# Nanobody variants against the truncated hemoglobin GlbO

A helical tyrosine of GlbO, a group 2 truncated hemoglobin from Actinomycetota, lay against CDR2 of the starting nanobody, in a site that mixed aromatic side chains with arginines. All structures and changes in binding described here were predicted by computation, and none was measured.

Target sequence: MSASQPVPAPESRSFYDEVGGADTFARLTHTFYSEVAKDEILRPLYPEEDLGPAERRLRMFLEQYWGGPRTYSEERGHPRLRMRHHPYKIGPIERDAWLRCMHTAIAEIDSQTLDDEHRRALTDYMEMAAQSMVNSPF

Starting nanobody: QWQLVESGGGLVQAGGSLRLSCTASGFTFSWIPDGWYRQTAGNEREWVAFIATVGYKLYADSVKGRFTISRDNAKNTVYLQMNSLKPEDTAVYYCAATDSNTGDFSWGQGTPVTVSS

This is the structural model for those sequences.
């Protein structure tokens, strides 16, 4: 302990950094949307032919949510104010399909990149997020 | 059928403090309140703060060290504690929510904050 002991402690690494950052979230969302593209339940819910923009939106959100760059918030600062109305109902069938695609995407990430504790945290979050889809009164 | 309801705005002297609240009420699909934006007349809406449910927080550089975002998951409520307020913080403040499945984004109706010199 020197006279310079009060050097600030390094900030805790974020979950994002601990699991490999941008590369991991790019792999996760790419695999997820590759599964969505061939899923008979989910694909019809997306009217666009190119899922790339949807993949980019989800990737940026998840990166930020888990402690990565703030790009999602900064780019979203320009959306027009409105309440979004989803044109379709999301029920247990769609939730299960969504989770199936997401579980496949999580499973394809190796255990050195995504250890048991981080894999559990990510999986728990995705299950909670999917359950929120079903809490609609429809 | 769901809405974001902001409260806590008002008039305050420079150097003062305000605490904003935002609650998501009604049924939501996968929309989670997670942030704050603000808008001054004639300008685009700018991001202020973000909070993930796992505790990560992010701030715009102009408010870092003065503003603190927090959430109460049981009440589905996010807060913005605004300290050391400056006249340039005068704006309409909007609560923001994200669809956790898609990354889509929405705001509430806004609460005005005026900081007088």
């Amino acid at each position: 302990m020197s006279a310079s002991q009060p050097v600030p402690a390094p900030e805790s690494r974020s979950f994002y950094d601990e699991v490999g950052g941008a590369d991991t979230f790019a792999r996760l969302t790419h695999t997820f949307y590759s599964e969505v593209a061939k899923d008979e339940i989910l694909r019809p819910l997306y009217p666009e032919e190119d899922l790339g923009p949807a993949e980019r939106r989800l990737r940026m959100f998840l990166e930020q949510y888990w402690g990565g760059p703030r790009t999602y918030s900064e780019e979203r600062g320009h959306p027009r104010l409105r309440m979004r109305h989803h044109p379709y109902k999301i029920g247990p069938i769609e939730r299960d399909a969504w989770l199936r695609c997401m579980h496949t995407a999580i499973a394809e990430i190796d255990s050195q990149t995504l250890d048991d504790e981080h894999r559990r945290a990510l999986t728990d979050y995705m299950e909670m997020a999917a359950q929120s889809m079903v809490n609609s009164p429809f | 059928q769901w809405q974001l309801v902001e409260s806590g705005g008002g008039l305050v002297q420079a150097g003062g403090s305000l605490r904003l609240s935002c609650t998501a009420s009604g049924f939501t699909f996968s929309w989670i309140p997670d942030g704050w934006y603000r808008q001054t007349a004639g300008n685009e809406r700018e991001w202020v703060a973000f909070i993930a449910t796992v505790g990560y927080k992010l701030y715009a550089d102009s408010v870092k060290g003065r503003f603190t975002i927090s959430r109460d998951n049981a009440k589905n409520t996010v807060y913005l504690q605004m300290n050391s307020l400056k006249p340039e913080d005068t704006a309409v403040y909007y609560c923001a929510a994200t669809d956790s499945n898609t990354g889509d984004f929405s705001w509430g109706q806004g609460t005005p904050v005026t900081v007088s010199s």

Residues were numbered sequentially along each chain, not by an antibody scheme. Each swap was made in the best nanobody so far, called the working design, and judged against it.

(1) V54G was predicted to bind far worse than the starting nanobody. The CDR2 valine had rested against target Y65, and the glycine variant could not be placed reliably on the target. Glycine has no side chain to cover an aromatic ring and also loosens the backbone, so either effect may have contributed.

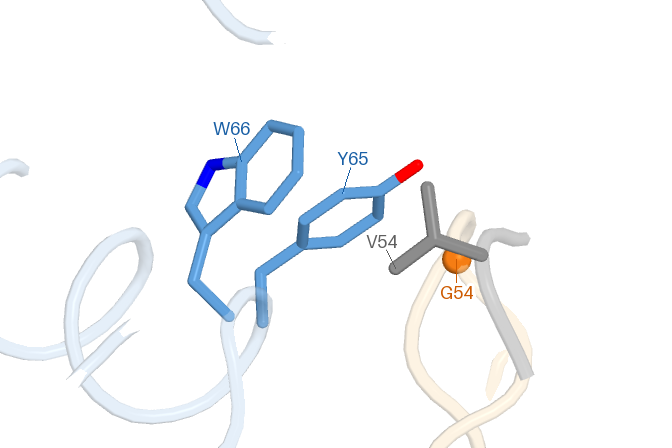
V54G laid onto the earlier pose, with the old side chain in gray, the new residue in orange and target Y65 and W66 in blue. These views use one predicted model apiece and draw its polar contacts as dashes; some don't hold up in repeat predictions, and the text doesn't count them.

(2) With N101D, the nanobody was far less likely to bind, by the model. This CDR3 asparagine had lain against target W98 and M133, and no dependable complex was obtained with aspartate. The two side chains are similar in size, which suggested that the cost came from putting a charge beside nonpolar groups.

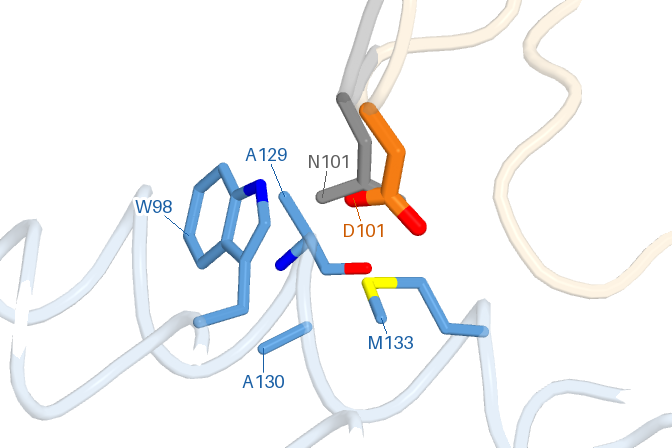
N101D overlaid on the earlier pose, beside target W98, A129, A130 and M133.

(3) T98Y also gave a design predicted to bind far worse. In CDR3, the threonine had touched target F61 and Y72 and hydrogen-bonded to the latter. The variant's position was uncertain, but a tyrosine was probably too large for this spot and would have carried its hydroxyl well beyond that of threonine.

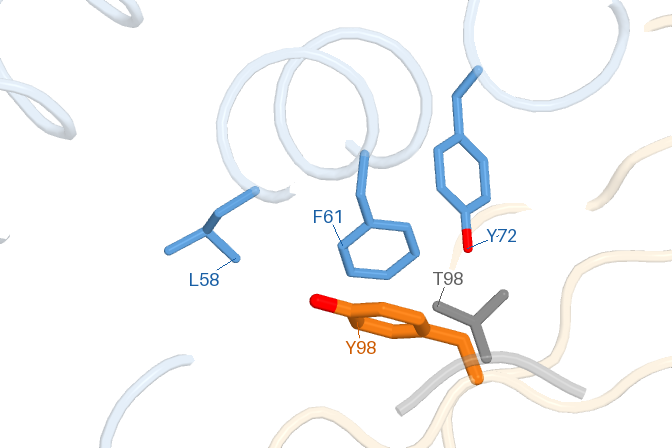
T98Y superimposed on the earlier pose, with target L58, F61 and Y72.

(4) S100P was predicted to bind better and became the working design. The CDR3 serine had only grazed target L58, F61, Y125 and A129, whereas proline settled against A129. Elsewhere, binder S106 gained a contact with target M83, and binder F29 lost one with target S136. The proline ring may have suited this largely nonpolar patch while also stiffening the loop.

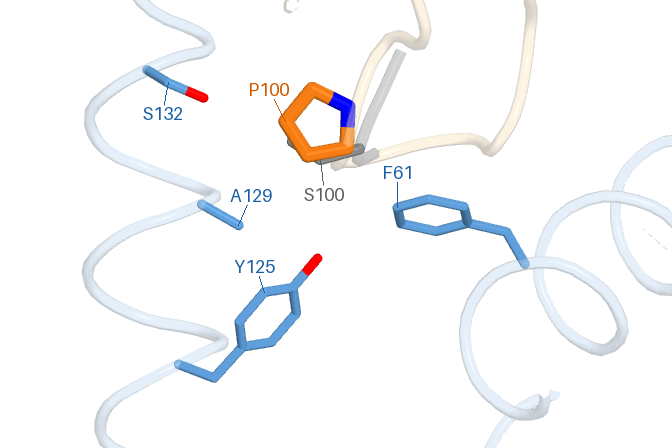
S100P among target F61, Y125, A129 and S132.

(5) By the model, D104R made binding far less likely. The CDR3 aspartate had formed a salt bridge with target R57 and lain against target R84. No reliable arrangement emerged after the charge reversal, which presumably replaced attraction to these arginines with repulsion.

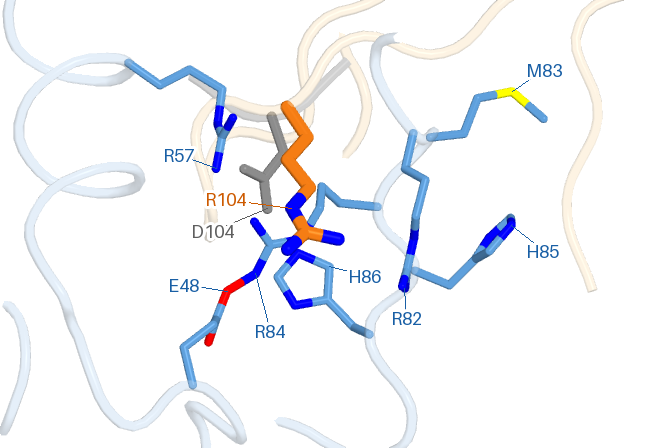
D104R laid onto the earlier pose, with target residues including R57, R82, M83 and R84.

(6) The T98L design was predicted to bind far worse and was set aside. In the working design, binder T98 touched target F61 and Y72 and hydrogen-bonded to target Y72 and R76. Leucine could offer nonpolar surface but neither bond, and its complex was not modelled with confidence. Together with design 3, this pointed to a need for a small polar residue, without separating size from hydrogen bonding.

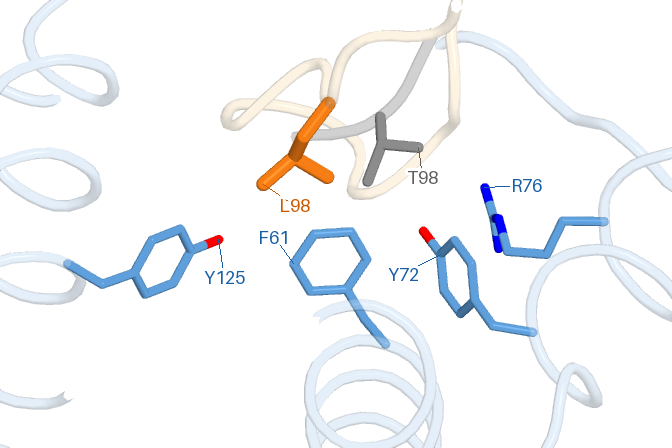
T98L with target F61, Y72, R76 and Y125.

(7) A96Y left the nanobody far less likely to bind, by the model. The alanine at the base of CDR3 had sat against target R76. Although aromatic rings often stack well on arginine, the variant had no well-defined placement, perhaps because there was room for little more than a methyl group.

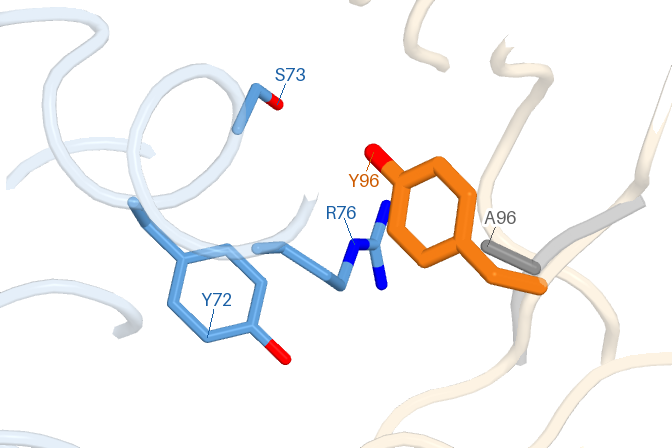
A96Y overlaid on the earlier pose, near target Y72, S73 and R76.

(8) Predicted binding was far worse after F50L. The CDR2 phenylalanine had leaned on target Q64, and the model could not settle on a complex with leucine there. Since leucine is also hydrophobic, the reach or flat face of the ring was probably what mattered.

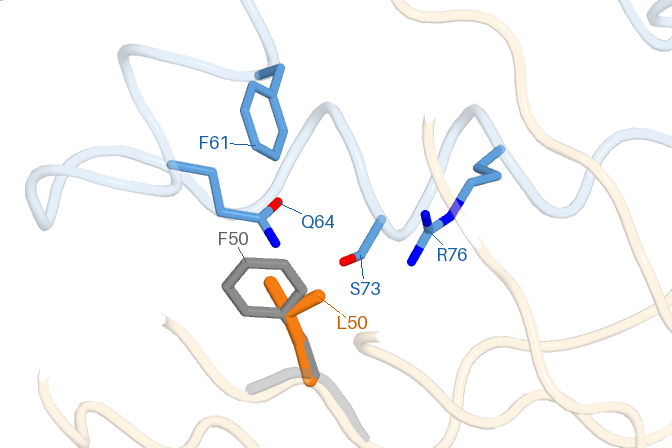
F50L superimposed on the earlier pose, with target F61, Q64, S73 and R76.

(9) V54I made the nanobody more likely to bind, by the model, and was carried forward with S100P. In the working design, valine had only brushed target Y65, while isoleucine made fuller contact. Its extra carbon appeared to close a gap to the ring while keeping a branched, nonpolar shape. The gain came despite loss of the contact between binder S106 and target M83.

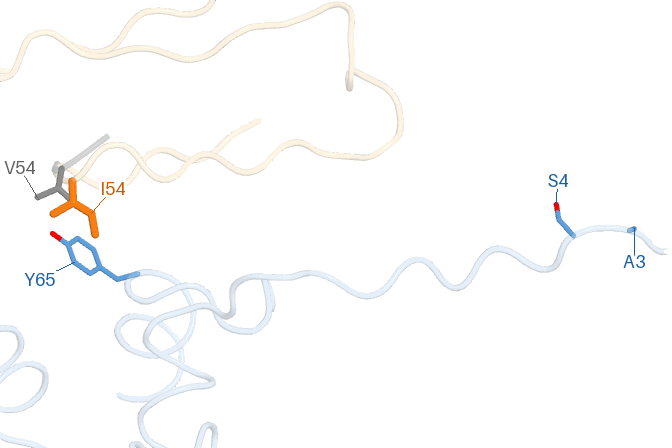
V54I beside target A3, S4 and Y65.

(10) I54G was predicted to bind far worse, so isoleucine stayed. The swap removed the side chain that lay on target Y65 and left no trustworthy pose. As in design 1, the result was consistent with a need for nonpolar bulk at this point in CDR2.

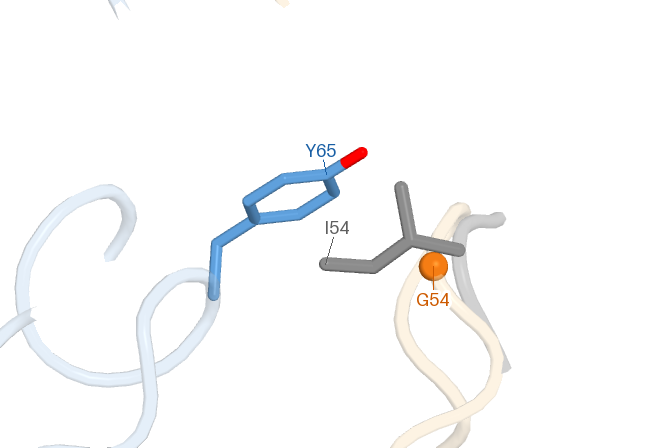
I54G laid onto the earlier pose, next to target Y65.

(11) The model rated F27R far less likely to bind. The CDR1 phenylalanine had rested on target P137, a favorable pairing of rings that a flexible, charged arginine would probably reproduce poorly. The swap might also have disturbed the shape of CDR1, and without a reliable complex the two explanations could not be distinguished.

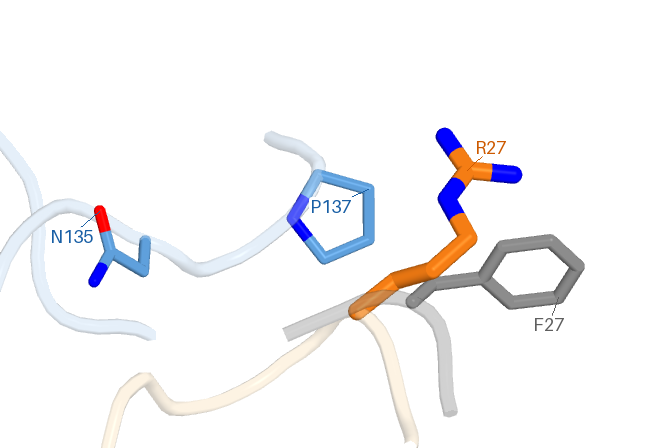
F27R overlaid on the earlier pose, with target N135 and P137.

(12) L58N was predicted to bind far better and joined V54I and S100P in the working design. The CDR2 leucine had touched target Q64 and R70, and asparagine kept the R70 contact while hydrogen-bonding to Q64. Nearby, binder F50 gained a contact with target F61, and binder Y56 reached target S14 and hydrogen-bonded to the backbone of target F15. An amide likely matched its polar neighbors better than leucine had, and may have helped the rest of CDR2 sit more closely.

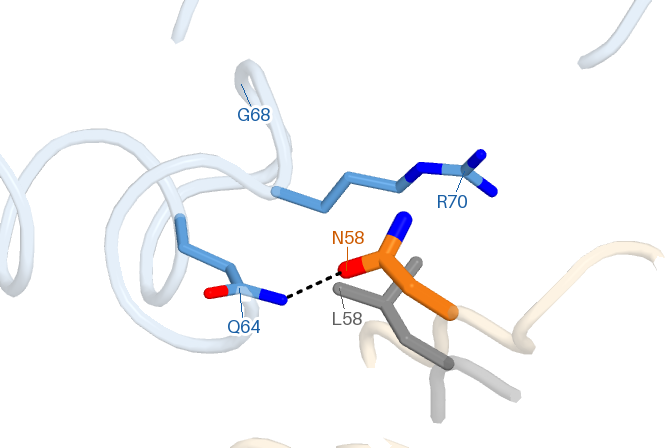
L58N with target Q64, G68 and R70.

(13) I54G, now made alongside N58, was predicted to bind worse and was not kept. Isoleucine had lain against target Y65 and W66, whereas glycine scarcely reached Y65, and binder F50 lost its contact with target F61. The penalty was milder than in design 10, possibly because the contacts gained with N58 held CDR2 in place.

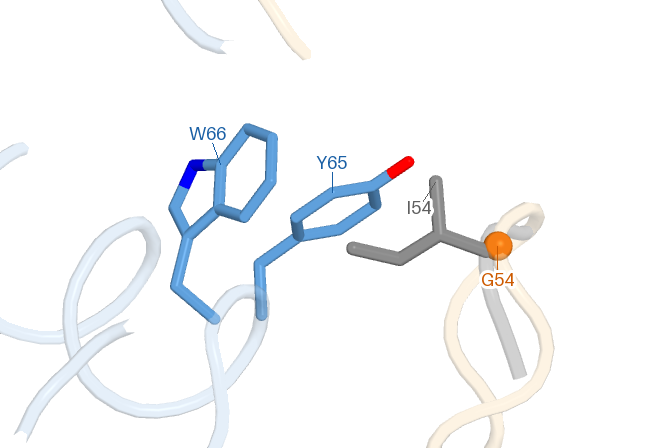
I54G beside target Y65 and W66.

(14) With F105E, binding became far less likely, by the model. The CDR3 phenylalanine had rested against target R76. Glutamate might in principle have paired with that arginine, but no convincing complex emerged. The broad aromatic surface, perhaps through a cation–π interaction, seemed more useful here than an opposite charge.

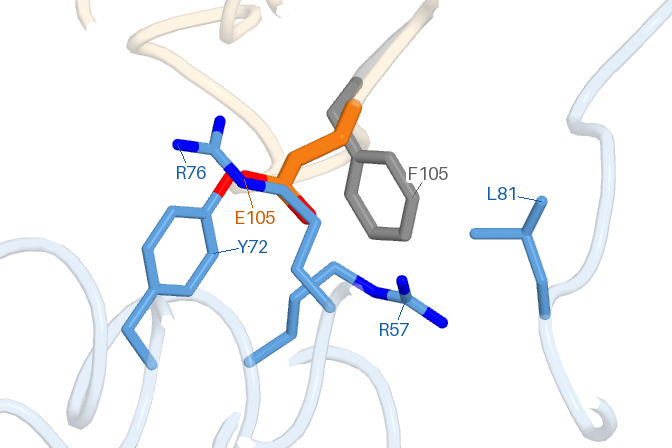
F105E superimposed on the earlier pose, with target R57, Y72, R76 and L81.

(15) N101D, repeated in this working design, was again predicted to bind far worse. Binder N101 had contacted target W98, A129 and M133 and hydrogen-bonded to the A129 backbone. The aspartate variant could not be positioned with confidence. A carboxylate cannot donate a hydrogen bond to a backbone carbonyl, which probably added to the cost of burying a charge inferred in design 2.

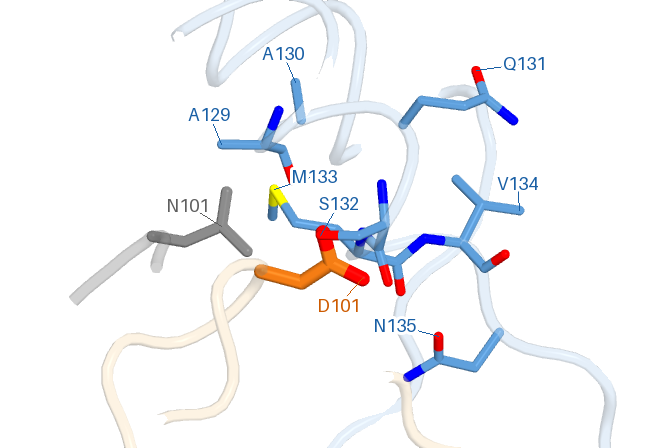
N101D laid onto the earlier pose, along target A129 through N135.

The best nanobody overall was design 12, V54I/L58N/S100P. It was predicted to bind far better than the start, and its interface was modelled with confidence.

Final nanobody: QWQLVESGGGLVQAGGSLRLSCTASGFTFSWIPDGWYRQTAGNEREWVAFIATIGYKNYADSVKGRFTISRDNAKNTVYLQMNSLKPEDTAVYYCAATDPNTGDFSWGQGTPVTVSS

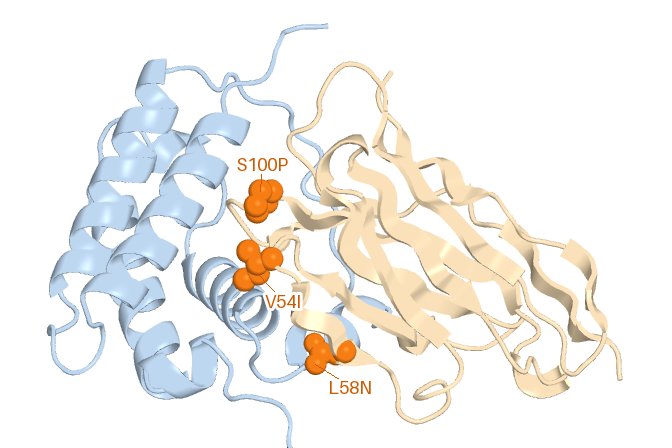
The whole final complex, with the target in pale blue, the binder in pale orange and the V54I/L58N/S100P side chains as orange spheres.

In CDR2, the predictions favored nonpolar cover for target F61, Y65 and W66, supplied by an aromatic ring at binder position 50 and by isoleucine at 54, which ranked above valine and glycine. At the polar edge formed by target Q64 and R70, they favored a hydrogen-bonding asparagine at binder position 58. In CDR3, they favored a small residue at 96, threonine at 98 for target Y72 and R76, proline at 100 and a neutral amide at 101 around target A129, an acid at 104 for target R57, and an aromatic ring at 105 against target R76. Binder framework residues Y37, W47 and D61 also lay in the final interface but were never varied. Phenylalanine was preferred to arginine at binder position 27, although it was not among the final contacts.

The changes to avoid in the binder, by the model, were enlarging the side chain at 96 or 98, trimming it at 50 or 54, introducing arginine at 27 or an acid at 101 or 105, and reversing the charge at 104. Despite the arginines in this site, neither newly placed acid was predicted to help.